Biochemist: What surface of the target, a STAS/SEC14 domain-containing protein, does this 64-residue minibinder cover?

Target: MEEKDPCDYVIGFEPDDVMFLVWNSGVRIEAANARAAVEAVNDLAAGSRYPLLVTMAETAHLSRAARDVFVEPCAASRIALLGNNPVDRMLADYQLAVQEPPCPTRFFTSHTEALSWLRETSDGS

Starting binder: SPPYKLSDEELDELRAFLEKVSKETSDEEEKRRRFQAVIDKMKDDKKKEVIKKLFKKFLEYVNN

Structural biologist: Mainly a helical, largely hydrophobic stretch from target P86 to V98. The binder's first and third helices lie against it, and an N-terminal loop reaches target Y94 and V98. All structures and binding outcomes here are computed from models, not measured.

Biochemist: The first step mutates the binder with D8N and L18V. Does that raise, lower, or preserve binding?

Structural biologist: It preserves predicted binding, so the start remains the running best. N8 rests against target R64, which D8 only grazes, while the shorter V18 loosens its hold on target V87. These small changes may offset each other.

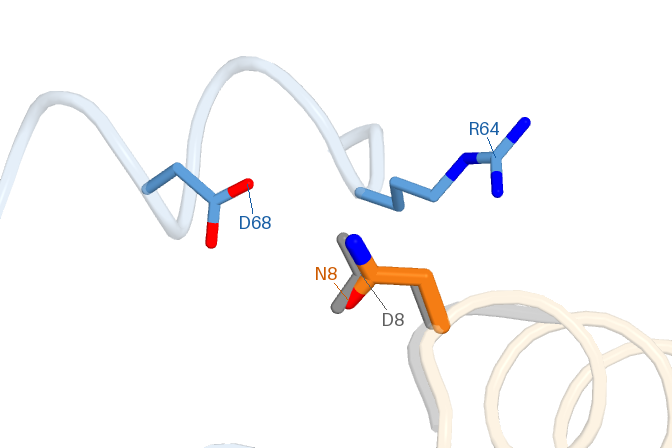
D8N is shown near target R64 and D68, with the old side chain gray, the new one orange and target residues blue. Each close-up shows one of several predicted models, with close polar atoms joined by dashes; some don't hold up in repeat predictions, and the text doesn't count them.

Biochemist: Is the D8Y, L18V, N64W variant stronger or weaker than the running best?

Structural biologist: Weaker, by prediction. Y8 lies against target R64 and D68 and hydrogen-bonds to D68 and Q99, V18 again loosens, and binder position 64 has no stable contact before or after. Since L18V is tolerated in the previous step, the contacts don't explain the decline.

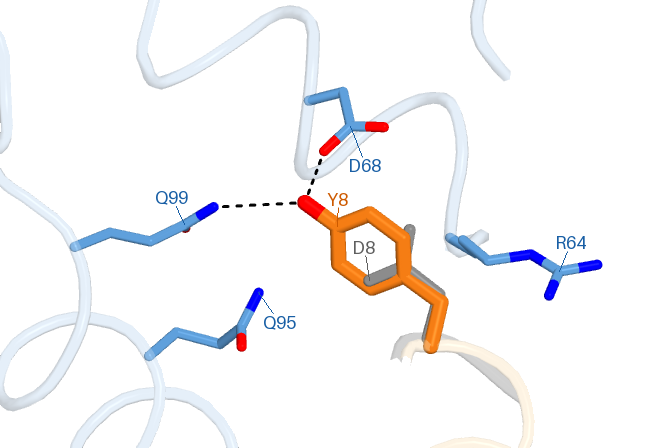
D8Y is shown with target R64, D68, Q95 and Q99.

Biochemist: Were the binder to carry L6M and Y61V, how would it fare?

Structural biologist: Likely worse, and it cannot be placed reliably. Binder L6 normally contacts target Y94 through packing and a backbone hydrogen bond. Binder Y61 spreads over target P86, R89 and M90 and hydrogen-bonds to D93. Valine lacks that reach and the hydroxyl, though either mutation could be responsible.

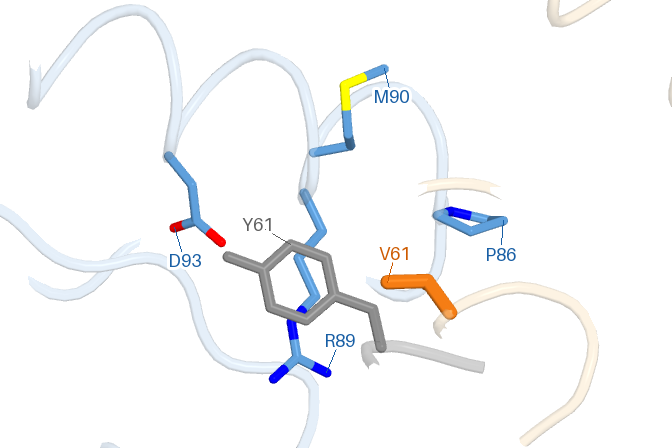
Y61V is shown with target P86, R89, M90 and D93.

Biochemist: Consider Y4R, E19L and S22Y. What happens to binding?

Structural biologist: Predicted binding rises, and this becomes the running best. L19 keeps E19's contact with target V87 without putting a negative charge beside D88. Y22 reaches target P86, where serine has no lasting contact, and R4 just brushes target Y94. Packing on target M90 shifts from binder L14 to K57. Less repulsion and more hydrophobic cover plausibly help, but no mutation is isolated.

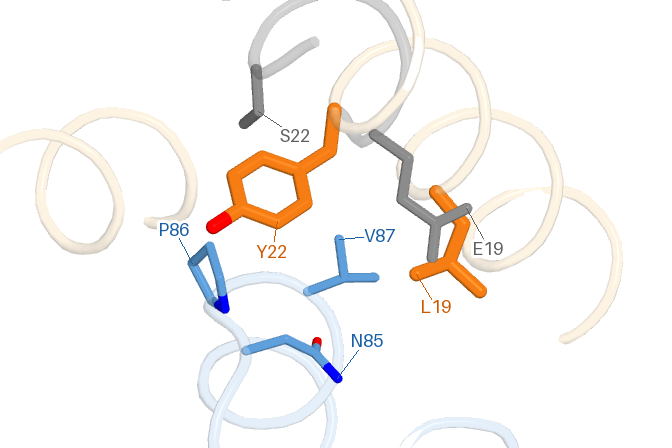
E19L and S22Y are shown with target N85, P86 and V87.

Biochemist: Do L6F, L54W and F58L make a stronger binder or a weaker one?

Structural biologist: A far weaker one, as modelled. F6 still touches target Y94 but loses the backbone hydrogen bond. W54 adds target L91 to its contacts, and L58 stays on target P86 and V87. However, binder K57 and Y61 leave target M90, and Y61 loses its hydrogen bond. The reshaped hydrophobic face may fit less well.

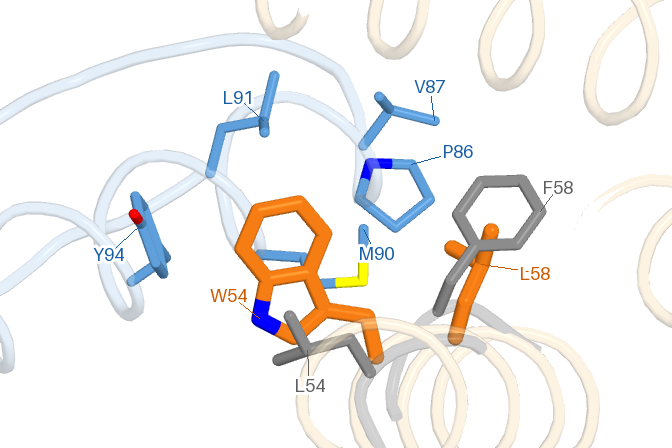
L54W and F58L are shown with target P86, V87, M90, L91 and Y94.

Biochemist: How would L6Y with D12A fare?

Structural biologist: Likely worse than the running best. Y6 gives up target Y94 for a backbone hydrogen bond to target R64. A12 loses aspartate's faint contact with target H61, and binder F58 leaves target P86. Losing the loop's hold on Y94 is a plausible cause.

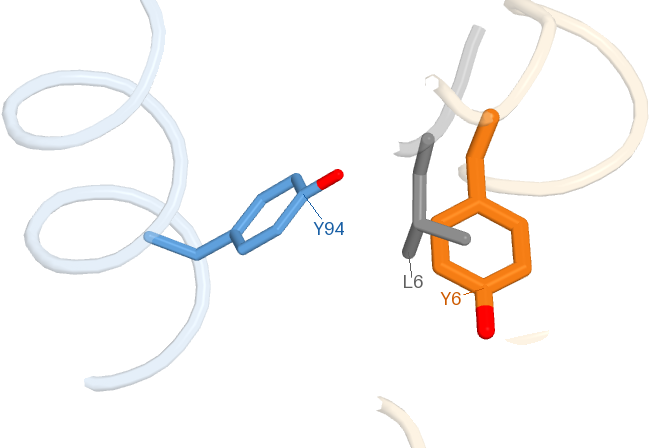
L6Y is shown with target Y94.

Biochemist: Take L19Y, Y61N and V62F. Is binding raised, lowered, or preserved?

Structural biologist: Greatly lowered, in the prediction. N61 only skims target D93, surrendering tyrosine's broad packing and hydrogen bond. Y19 adds target N85, and F62 keeps valine's contact with target P86, while binder F58 shifts from target P86 and V87 to M90. I suspect the missing Y61 ring, although the other mutations may contribute.

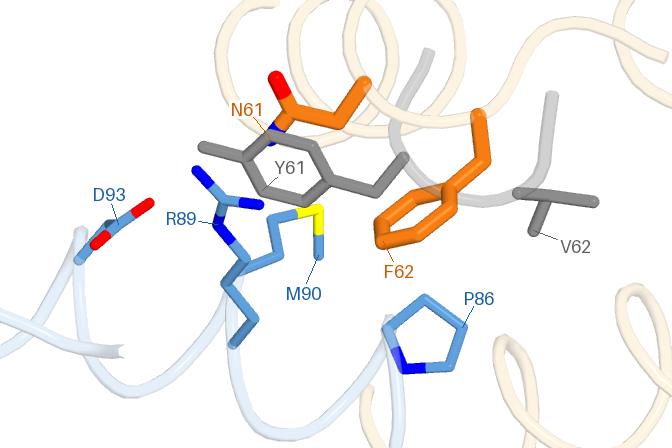
Y61N and V62F are shown with target P86, R89, M90 and D93.

Biochemist: Which describes E9K with M42I, stronger or weaker?

Structural biologist: Neither; predicted binding is about equal, and the running best stays. Neither position engages the target steadily before or after, which fits the result, although binder D12 settles against target H61.

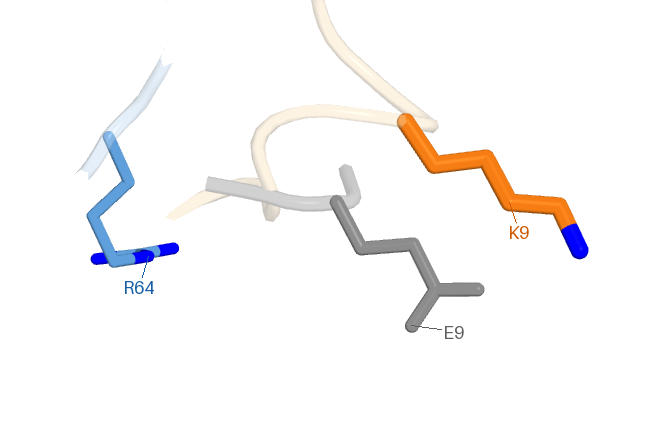
E9K is shown with target R64.

Biochemist: Suppose the binder carries D12H and R15W. How does it compare?

Structural biologist: Likely worse. In the running best, R15 forms a salt bridge with target D88, hydrogen-bonds to the backbone of A60 and leans on L91. W15 touches target H61 and L91 but loses those polar bonds. H12 finds no stable partner, and binder K57 leaves target M90. Bulk seems a poor substitute for charge pairing here.

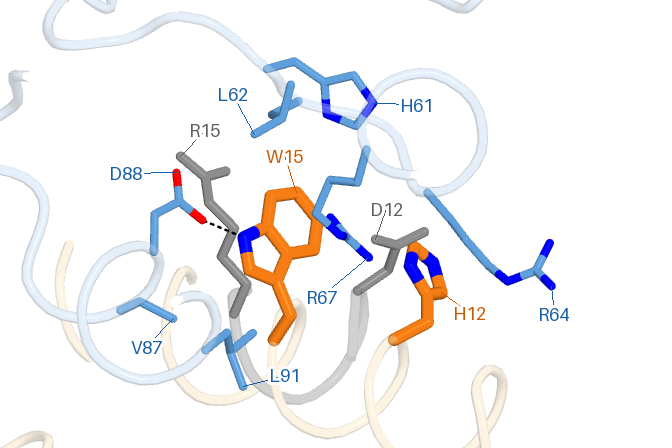
R15W and D12H are shown with target residues including H61, D88 and L91.

Biochemist: Consider L11E and D12I. Does binding rise, fall, or hold?

Structural biologist: It is predicted to rise, giving a new running best. E11 retains leucine's packing against target Y94, adding a salt bridge to R67 and a hydrogen bond to Q95. I12 sits against target H61, which aspartate only grazes. Binder D8 trades its salt bridge with target R67 for packing and hydrogen bonding with H61, while binder K5 approaches the like-charged target R64. Together, the mutations appear to suit this polar edge better.

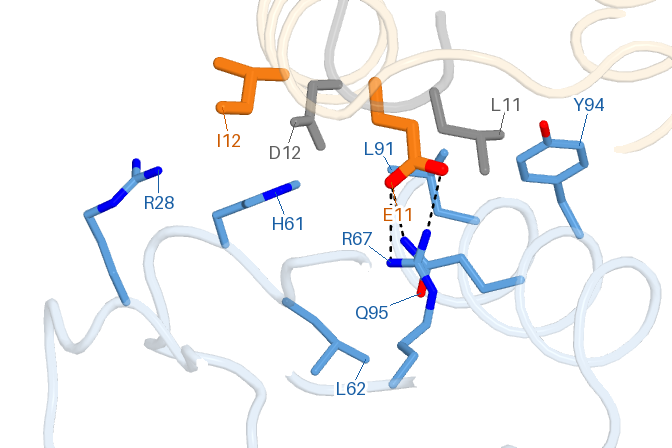
L11E and D12I are shown with target residues including H61, R67, Y94 and Q95.

Biochemist: Is the L6F, L14G variant stronger or weaker than that?

Structural biologist: Much weaker, by prediction. F6 exchanges target Y94 for a backbone hydrogen bond to R64, G14 loses leucine's light contact with target M90 and L91, and binder E11 loses its bond to target Q95. Glycine may also destabilize the first helix.

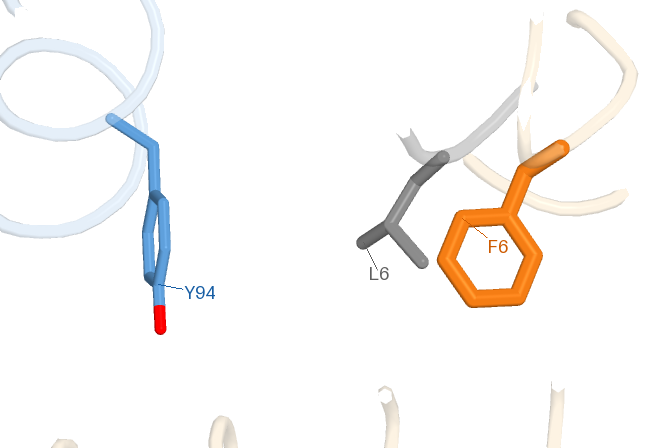
L6F is shown with target Y94.

Biochemist: What would you expect from L6S, K57N and F58L?

Structural biologist: Far worse predicted binding, with no dependable placement. The original residues cover target Y94, M90, and P86 with V87, respectively. Smaller side chains could weaken all that packing, but their effects cannot be separated.

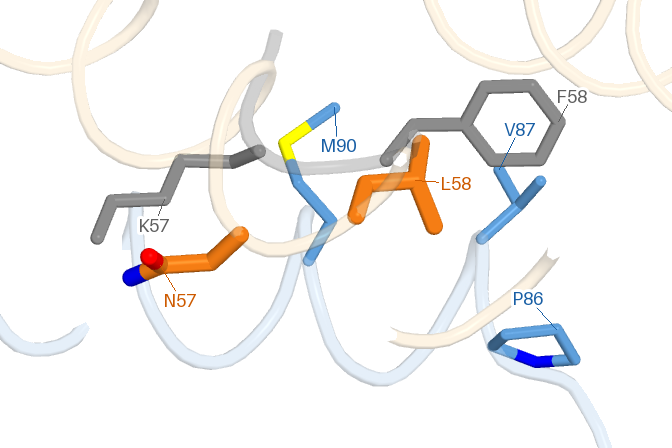
F58L and K57N are shown with target P86, V87 and M90.

Biochemist: Do K5V and E11F raise, lower, or preserve binding?

Structural biologist: They lower it in the model. F11 keeps target Y94 but cannot reproduce glutamate's bonds to R67 and Q95. V5 avoids the like charge of target R64 yet loses V98. Binder L6 also leaves Y94, and binder D8 loses its hydrogen bond to target H61, suggesting a wider loosening.

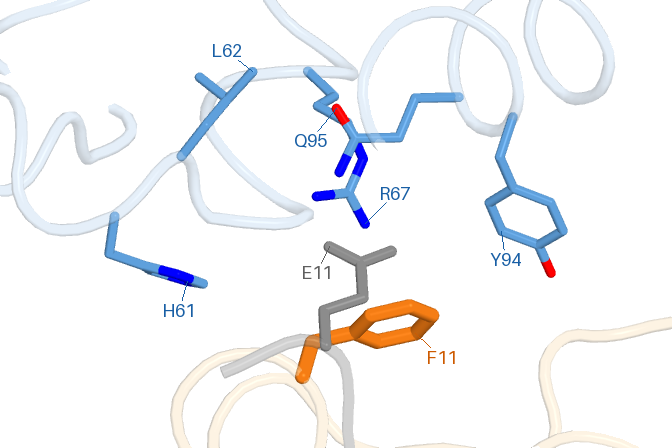
E11F is shown with target H61, L62, R67, Y94 and Q95.

Biochemist: And L6Y with Y22A, stronger or weaker?

Structural biologist: Far weaker, as computed, and its position on the target is uncertain. Alanine removes the ring that covers target P86, while replacing L6 may again disturb the hold on target Y94.

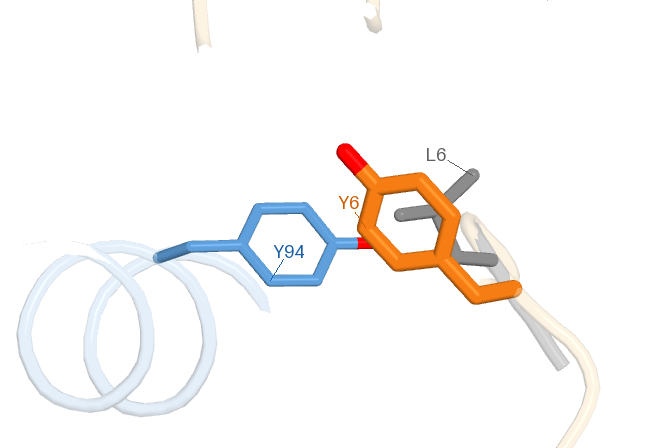
L6Y is shown beside target Y94.

Biochemist: Were it to carry D8N, R15N and N64Y, how would it fare?

Structural biologist: Likely far worse, with no trustworthy arrangement. In the running best, D8 hydrogen-bonds to target H61 and the backbone of R64, R15 pairs with target D88, and binder N64 has no steady partner. Losing arginine's charge is a reasonable suspect. D8N is tolerated in the first step, but its surroundings now differ.

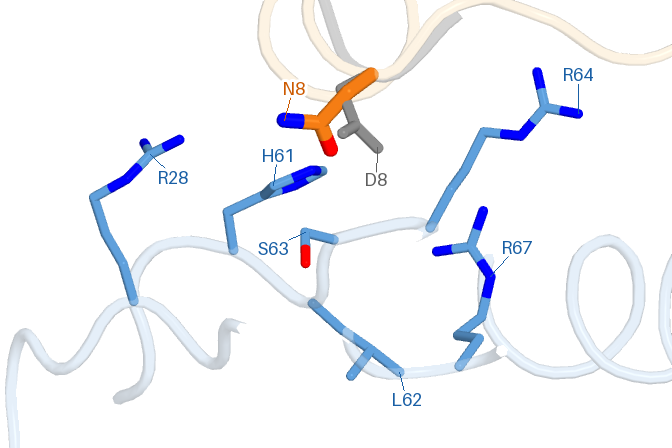
D8N is shown with target residues including H61, S63, R64 and R67.

Biochemist: Consider L6I, R15A and N64G. What do they do to binding?

Structural biologist: They lower predicted binding sharply, leaving no reliable complex. Alanine cannot pair with target D88, and beta-branched isoleucine may fit target Y94 less well than leucine. Binder N64 has no stable contact to lose.

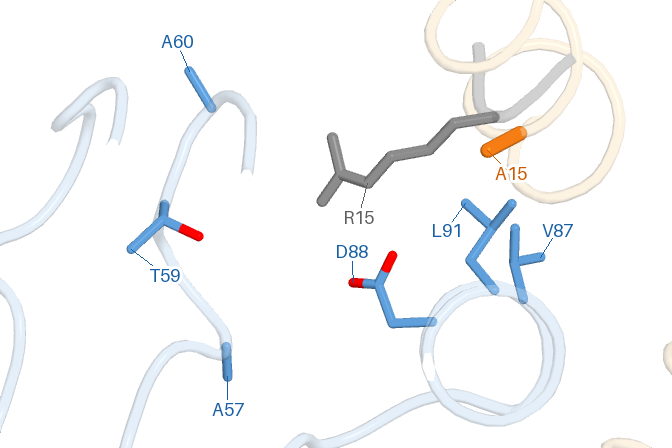
R15A is shown with target residues including A60, D88 and L91.

Biochemist: Which design comes out best overall?

Structural biologist: The one carrying Y4R, L11E, D12I, E19L and S22Y. It is predicted to bind far better than the start, with a confidently modelled interface.

Final binder: SPPRKLSDEEEIELRAFLLKVYKETSDEEEKRRRFQAVIDKMKDDKKKEVIKKLFKKFLEYVNN

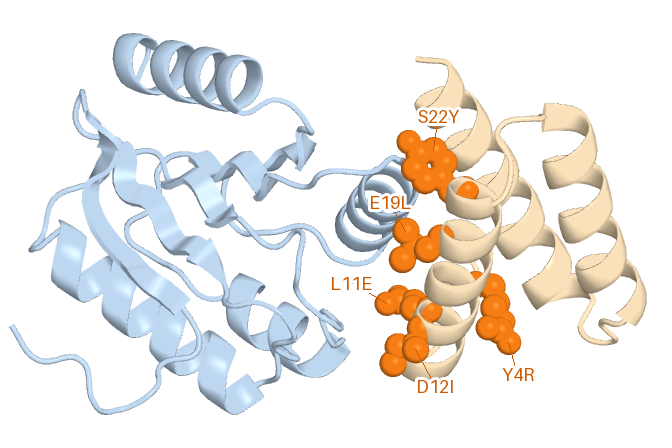
The final complex shows the target in pale blue, the binder in pale orange and the side chains that differ from the start as orange spheres.

Biochemist: So what does this target want from a binder?

Structural biologist: The predictions favor fitted hydrophobic packing bordered by complementary polar groups. Binder L18, L19, Y22, F58 and V62 cover target P86 and V87. Binder L6 and L54 meet target Y94, while binder L54, K57 and Y61 cover target M90, with the tyrosine also bonding to target D93. At the edge, they favor acidic E11 for target R67 and Q95, basic R15 for target D88, and hydrogen-bonding D8 with nonpolar I12 for target H61.

They disfavor variants that replace binder L6 or R15, shrink its interface rings at 22, 58 or 61, or swap E11 for a hydrophobe. An acid at binder position 19, near target D88, also looks unfavorable. These are inferences from combined mutations, but added bulk does not appear to make up for lost hydrogen bonds and salt bridges.